# Mutations of a minibinder against an Aeromonas reverse transcriptase domain-containing protein

Target sequence: MNEPRWTVKFEVKPGSWVYVPTKQVADYGRRIHDELLKRYRCPRYYFHLQSGGHLAALQHHVDDHFFAHLDIKNFFGSISRTRITRSLKDILSYPIARDVAKKSTVPVSNGQSYSHCLPYGFVQSPLLASICLHRSYLGKVIERLYQTGYVRISLYMDDLIVSGMNESITKMAFELIKKAALKSHFELNQMKEAKQQPLIECFNIHLSHRSLDITNNRLISLAEQYRASDNDFVHDGIIGYIKSVNPAQLAIFSQLI

Starting binder: MIKALNKEQFDEKIEELAKIYEKQSKYLSSKGDSDGQGALADWVLKKMDEYRNGYLKYLEENK

Modelled complex:
Amino acid sequence: MNEPRWTVKFEVKPGSWVYVPTKQVADYGRRIHDELLKRYRCPRYYFHLQSGGHLAALQHHVDDHFFAHLDIKNFFGSISRTRITRSLKDILSYPIARDVAKKSTVPVSNGQSYSHCLPYGFVQSPLLASICLHRSYLGKVIERLYQTGYVRISLYMDDLIVSGMNESITKMAFELIKKAALKSHFELNQMKEAKQQPLIECFNIHLSHRSLDITNNRLISLAEQYRASDNDFVHDGIIGYIKSVNPAQLAIFSQLI
Amino acid sequence: MIKALNKEQFDEKIEELAKIYEKQSKYLSSKGDSDGQGALADWVLKKMDEYRNGYLKYLEENK
Repeated sequence: MNEPRWTVKFEVKPGSWVYVPTKQVADYGRRIHDELLKRYRCPRYYFHLQSGGHLAALQHHVDDHFFAHLDIKNFFGSISRTRITRSLKDILSYPIARDVAKKSTVPVSNGQSYSHCLPYGFVQSPLLASICLHRSYLGKVIERLYQTGYVRISLYMDDLIVSGMNESITKMAFELIKKAALKSHFELNQMKEAKQQPLIECFNIHLSHRSLDITNNRLISLAEQYRASDNDFVHDGIIGYIKSVNPAQLAIFSQLI
Repeated sequence: MIKALNKEQFDEKIEELAKIYEKQSKYLSSKGDSDGQGALADWVLKKMDEYRNGYLKYLEENK
């Protein structure tokens, strides 16, 4: 395929690119997404495939007492064209899986043993990455742990949270997931991980037993955005977000604006 | 051969497994034994499946 497949690509942070697909590629992505959902369903703990966003993922855990967090480094960029083909061939047939993998990947930026990977920005990328993960050894370990009923697990893009009522079981699950990621060739960002503990931070929200609290730094940032705008939709959006996470923080927020 | 496990037996087996994993994983880490760590993880996951199947058998027998 020699035609351009995106109109713009831009760097959201060093080494992390987002692609704005052409209308034709976006339409293709929607068709593949819908076709795959007819044939394959990831478990509901893949929260980026569900409504409710990152808040729904965090709310999944609030009844537990111990929480751990893992971050998959370069998640989409670790999903090679070959990995997609291998994951899809039994769902779509080999020729179709290979064609989907070709049309859904872009050249890697550098330093990889493979030439093409999933991009952020294509419509089908989150679903394809999820299918590849779920069909991997790591995905099988996550499912086996989930099925015990002793831990809750959520995936939201490259963020994995595991939680439980019992510290030792939560610790075991956390360590088993880390080892499974290595065996599955998913690199974890050790700088962003949190070992099992009574309170963790993810998405600028503190998660603890029966409590979600927006961080002070995030509240200050939201207050700055509120003060910098006269737009009622921006103001309503900020207030609505705070209310959805923790309505009690609205009083604190009103003092900051 | 799958032994049926009631809920209390299943819970006890999982708790025991977590304690074994913690002790053995810590020892293997102190020796730098990465092959041993892999074998331990595989064994633990196999035992978890075995105990889960025992609990599922109990549930089926007590429908």

The site on this Aeromonas protein is mostly helical. Two binder helices cover a hydrophobic patch formed by target Val141, Leu145, Ile169, Met172 and Leu176. Around it lie the target's basic Arg144, Lys171, Lys179 and Lys183 and its loop residues Tyr150 and Asn166. The binder has 63 residues, so any higher number belongs to the target.

All structures and outcomes here are computed, not measured. Each mutant is compared with its parent, the best design so far, and only improvements are carried forward.

## M48A

This mutant is predicted to bind worse. Binder Met48, in helix 2, rests against target Leu145, Thr148 and Met172. Alanine yields no reliable pose, probably because it is too short to fill that space.

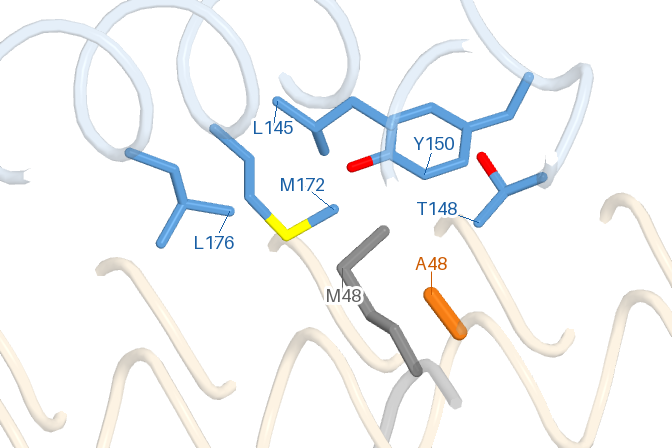
M48A beside target Leu145, Thr148 and Met172, with the old side chain gray, the new one orange and target residues blue. Dashes in these pictures mark polar contacts in a single prediction; the text counts only contacts that most of the models share.

## V44W

The calculation strongly disfavors V44W. Binder Val44, in helix 2, sits against target Leu176. The mutant cannot be placed with confidence, which suggests that there is too little room for an indole ring.

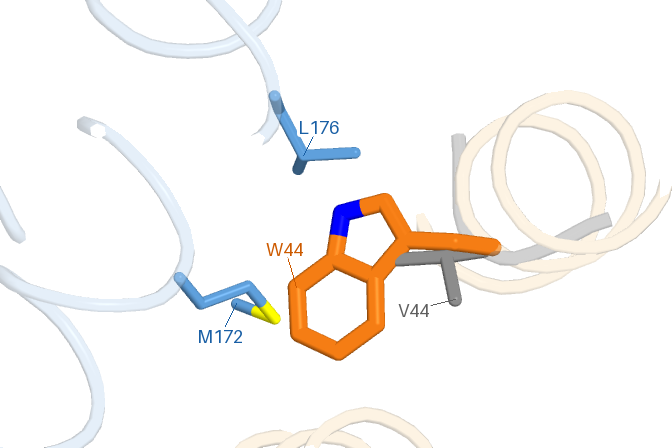
V44W laid onto the parent's pose, near target Met172 and Leu176.

## K46R

K46R ranks about the same, so the parent stays. Lysine and arginine at this helix 2 position both only graze target Arg144, and the charge is unchanged.

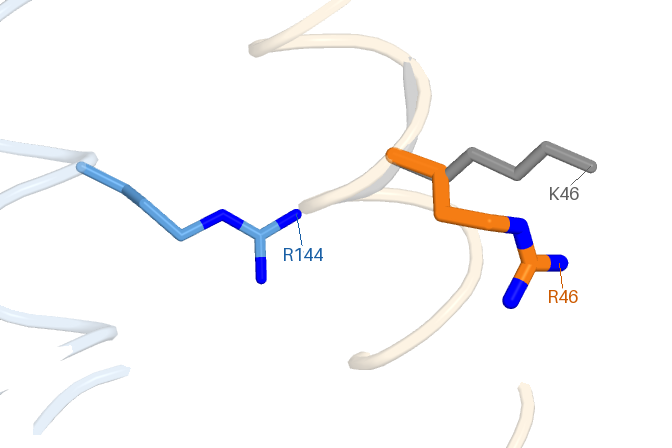
K46R beside target Arg144.

## I14L

I14L is predicted to boost binding greatly, and the mutant becomes the parent. Both isomers, in helix 1, contact target Tyr150 and Ile169, so these partners alone do not explain the gain.

Elsewhere, binder Glu15 gains a hydrogen bond to Ser168, Leu17 meets Met172, and Asp42 forms a salt bridge with Arg144. Binder Asp11 loses its packing and side-chain hydrogen bond with Tyr150, and Ala18 leaves Met172. Removing isoleucine's branch near the backbone may let the helix settle differently.

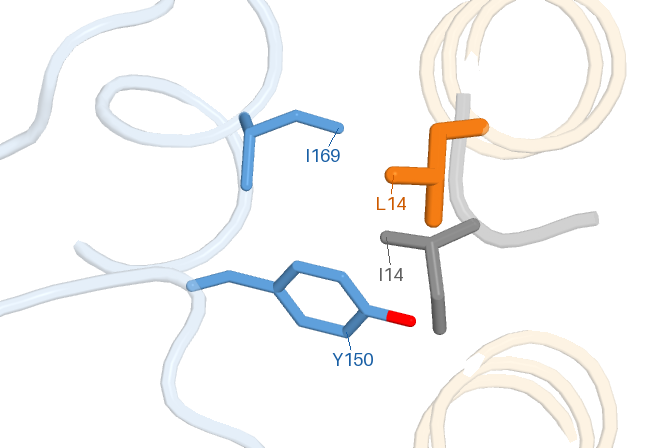
I14L with target Tyr150 and Ile169.

## Y21Q

This mutation is expected to hurt badly. Binder Tyr21, in helix 1, lies across target Met172, Glu175 and Leu176. Glutamine gives no dependable pose, and its small polar amide is probably a poor substitute for a broad aromatic surface.

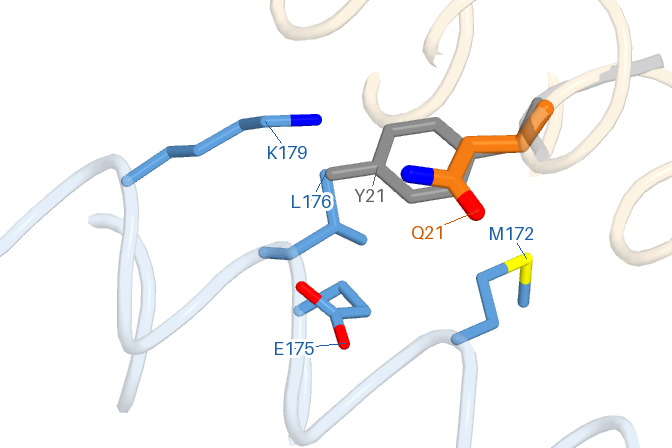
Y21Q among target Met172, Glu175, Leu176 and Lys179.

## E15M

E15M ranks worse. Binder Glu15, in helix 1, hydrogen-bonds to target Asn166 and Ser168, whereas methionine only leans on Asn166 and Ile169. The contacts of binder Asp11 and Ala18 return, but Leu14 loses Ile169, Leu17 loses Met172, and Asp42 loses its bridge to Arg144. A polar group here may help align the helix.

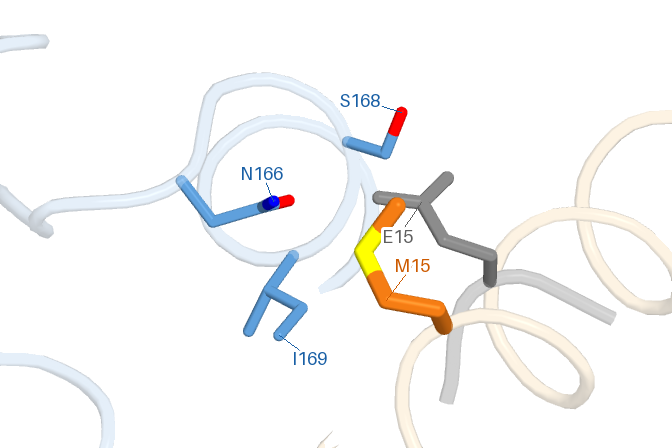
E15M near target Asn166, Ser168 and Ile169.

## R52L

The leucine mutant is predicted to bind far worse. Binder Arg52, in helix 2, lies against target Thr148 and hydrogen-bonds to that residue's backbone, while its own backbone bonds to Tyr150. Leucine contacts Arg144 instead, and the salt bridge with Arg144 passes from binder Asp42 to Asp49. The long hydrogen-bond donor seems to anchor this end of the helix.

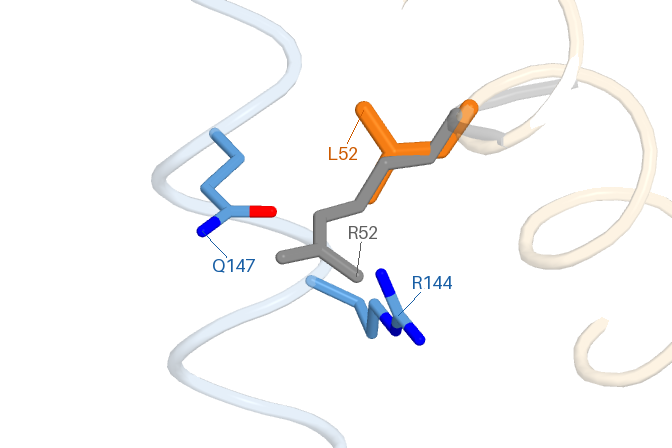
R52L near target Arg144 and Gln147, with the parent laid onto the new pose.

## G38M

G38M is predicted to diminish binding. Binder Gly38, in helix 2, scarcely reaches target Tyr137 and Lys183. Methionine packs against Lys183, and binder Asp11 and Ala18 regain contacts, but Met48 loses Tyr150 and Asp42 loses its bridge to Arg144. The added nonpolar contact apparently does not repay the disturbance.

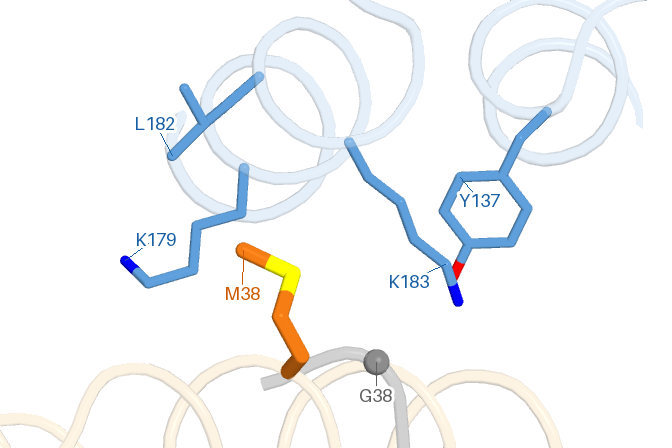
G38M with target Tyr137, Lys179, Leu182 and Lys183.

## G38E

The calculation favors G38E, which is carried forward. Where glycine made almost no contact, glutamate rests on target Tyr137 and forms a salt bridge with Lys183. That lysine also gains a hydrogen bond from binder Ser34 and a salt bridge with Asp35. Comparison with methionine suggests that complementary charge matters more here than added bulk.

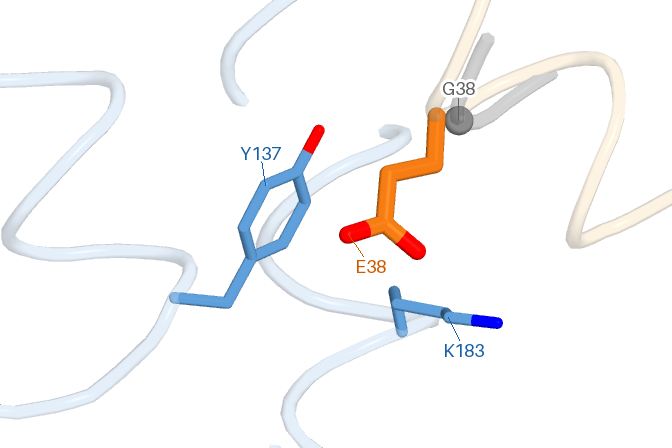
G38E beside target Tyr137 and Lys183.

## Q37R

This mutant ranks far worse. Binder Gln37, in helix 2, lies against target Lys179, and arginine leaves the pose uncertain. A longer, positive side chain next to a lysine probably brings repulsion, crowding or both.

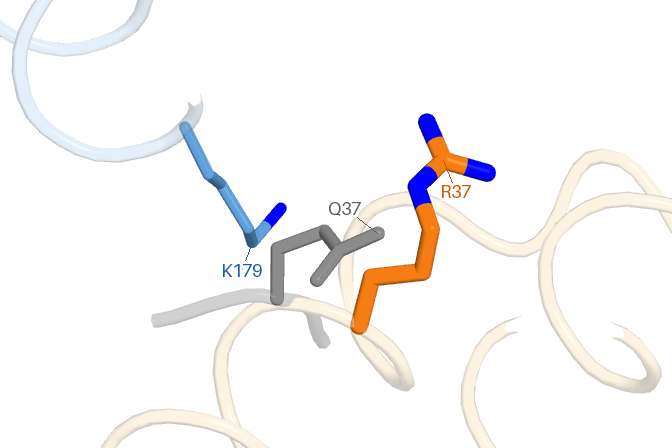
Q37R beside target Lys179.

## E15P

E15P is expected to hurt. Proline gives up glutamate's hydrogen bonds to target Asn166 and Ser168 and only brushes Ser168 and Ile169. Binder Leu17 also loses Met172, and Arg52 its bond to the Thr148 backbone. Lacking a backbone NH, proline may distort helix 1 as well.

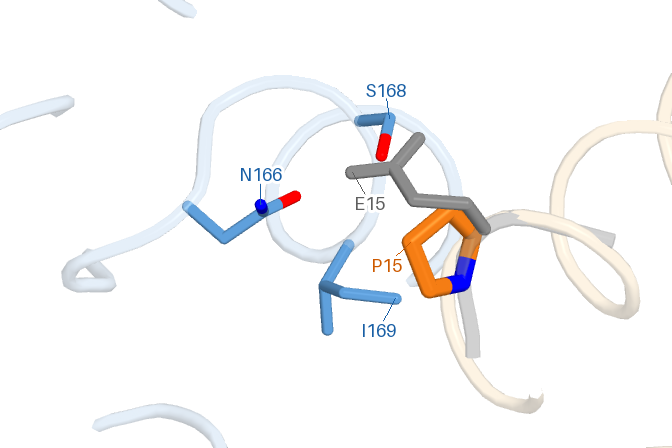
E15P near target Asn166, Ser168 and Ile169.

## L14M

Predicted binding hardly changes with L14M, and leucine stays. Methionine keeps target Tyr150 and Ile169 and adds Thr148. Binder Lys7 and Asp11 gain hydrogen bonds to Tyr150, while Glu15 loses Ser168, Leu17 loses Met172 and Ser34 loses Lys183. These shifts may cancel out. Like leucine, methionine has no branch next to the backbone.

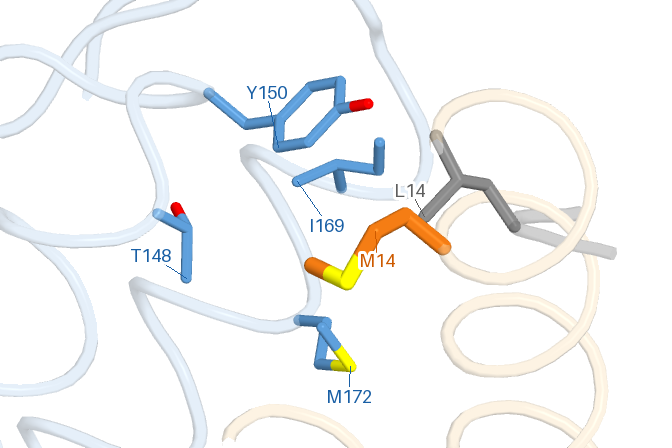
L14M among target Thr148, Tyr150, Ile169 and Met172.

## R52S

R52S is heavily disfavored by the calculation. Serine keeps the backbone hydrogen bond to target Tyr150 and packs against that residue, but loses arginine's hold on Thr148. Binder Ser34 also lets go of Lys183. Neither leucine nor serine engages Thr148, which points to arginine's reach and hydrogen bonding as the useful features.

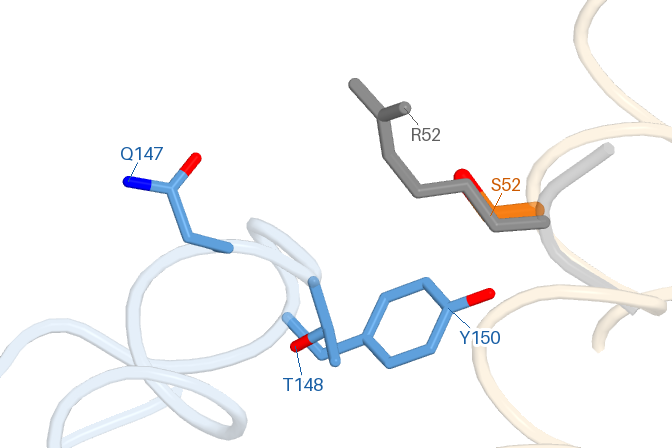
R52S with target Gln147, Thr148 and Tyr150.

## D49M

D49M is expected to help, and it joins the parent. Binder Asp49, in helix 2, hardly meets target Thr148, whereas methionine packs against it, with no contact changes elsewhere. A longer, nonpolar side chain probably covers the threonine better than a short carboxylate that prefers water.

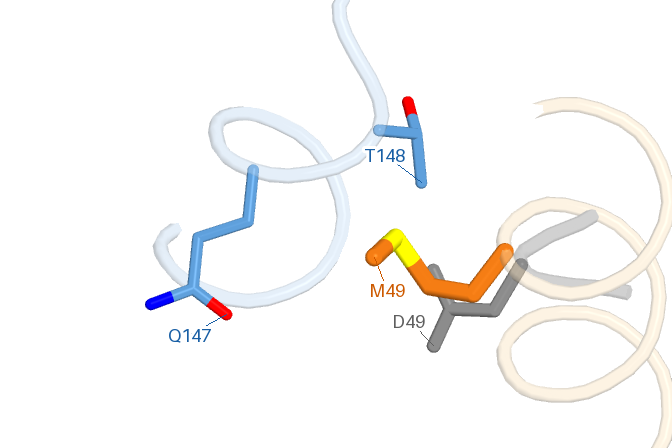
D49M beside target Gln147 and Thr148.

## F10E

This mutant is predicted to bind better and becomes the parent. Binder Phe10, in helix 1, rests against target Tyr150. Glutamate preserves that packing and adds a hydrogen bond to the tyrosine, a plausible source of the gain. Binder Arg52 also comes to lie against Tyr150, while the Met48 backbone loses its bond to it.

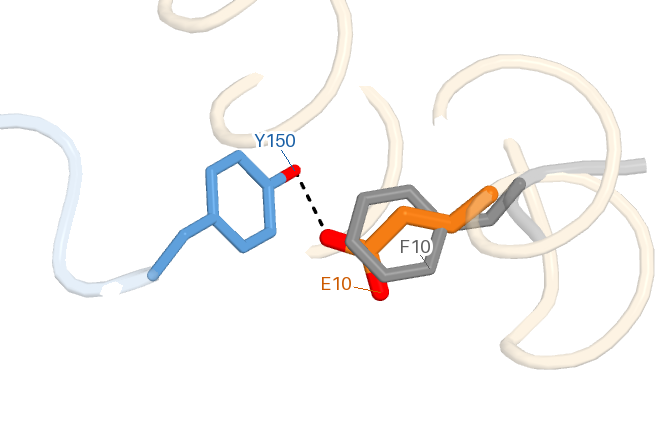
F10E beside target Tyr150.

## K46A

K46A leaves the ranking essentially unchanged and is not kept. Alanine, like lysine, makes only glancing contact with target Arg144. Together with K46R, this suggests that the side chain contributes little.

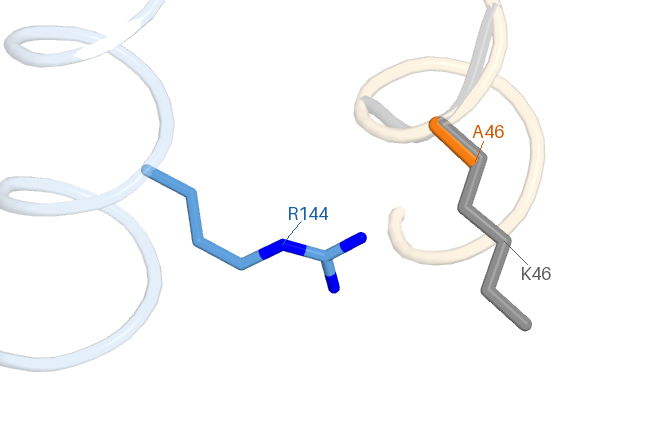
K46A beside target Arg144.

## E15Q

E15Q ranks about level with the parent, so glutamate stays. Glutamine retains the hydrogen bond to target Asn166 but not the one to Ser168. Given the methionine and proline results, bonding to Asn166 appears to matter more than negative charge.

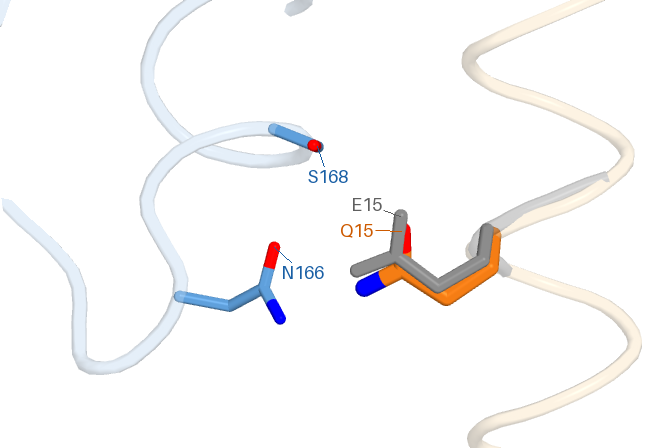
E15Q near target Asn166 and Ser168.

## The best design

The best design carries I14L, G38E, D49M and F10E. It ranks far better than the start, and its interface is predicted with confidence.

Final sequence: MIKALNKEQEDEKLEELAKIYEKQSKYLSSKGDSDGQEALADWVLKKMMEYRNGYLKYLEENK

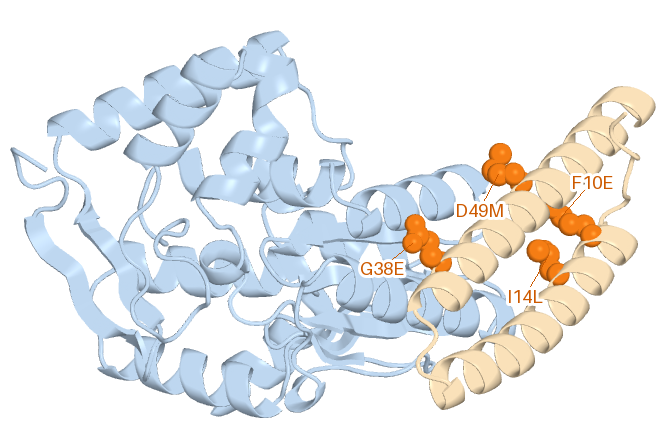
The final complex, with the target pale blue, the binder pale orange and the side chains that differ from the start as orange spheres.

## What this target wants from a binder

The predictions favor a closely fitted hydrophobic center: binder Tyr21 across target Met172 and Leu176, a compact Val44 against Met172, and Met48 reaching Leu145 and Met172. Binder Leu17 and Leu45 also pack here, though neither was varied. Position 14 does better with leucine or methionine than with isoleucine, and methionine at 49 extends the packing over target Gln147 and Thr148.

Around this center, they favor matched polar partners: binder Glu10 for Tyr150, glutamate or glutamine at 15 for Asn166, Glu38 for Lys183, and Arg52 for the Thr148 backbone. Position 46 tolerates lysine, arginine or alanine.

They disfavor shrinking Met48 to alanine, enlarging Val44 to tryptophan, trading Tyr21 for glutamine, and replacing Arg52 with leucine or serine. Methionine at 15 or 38, proline at 15, and arginine at 37 beside target Lys179 are also expected to hurt.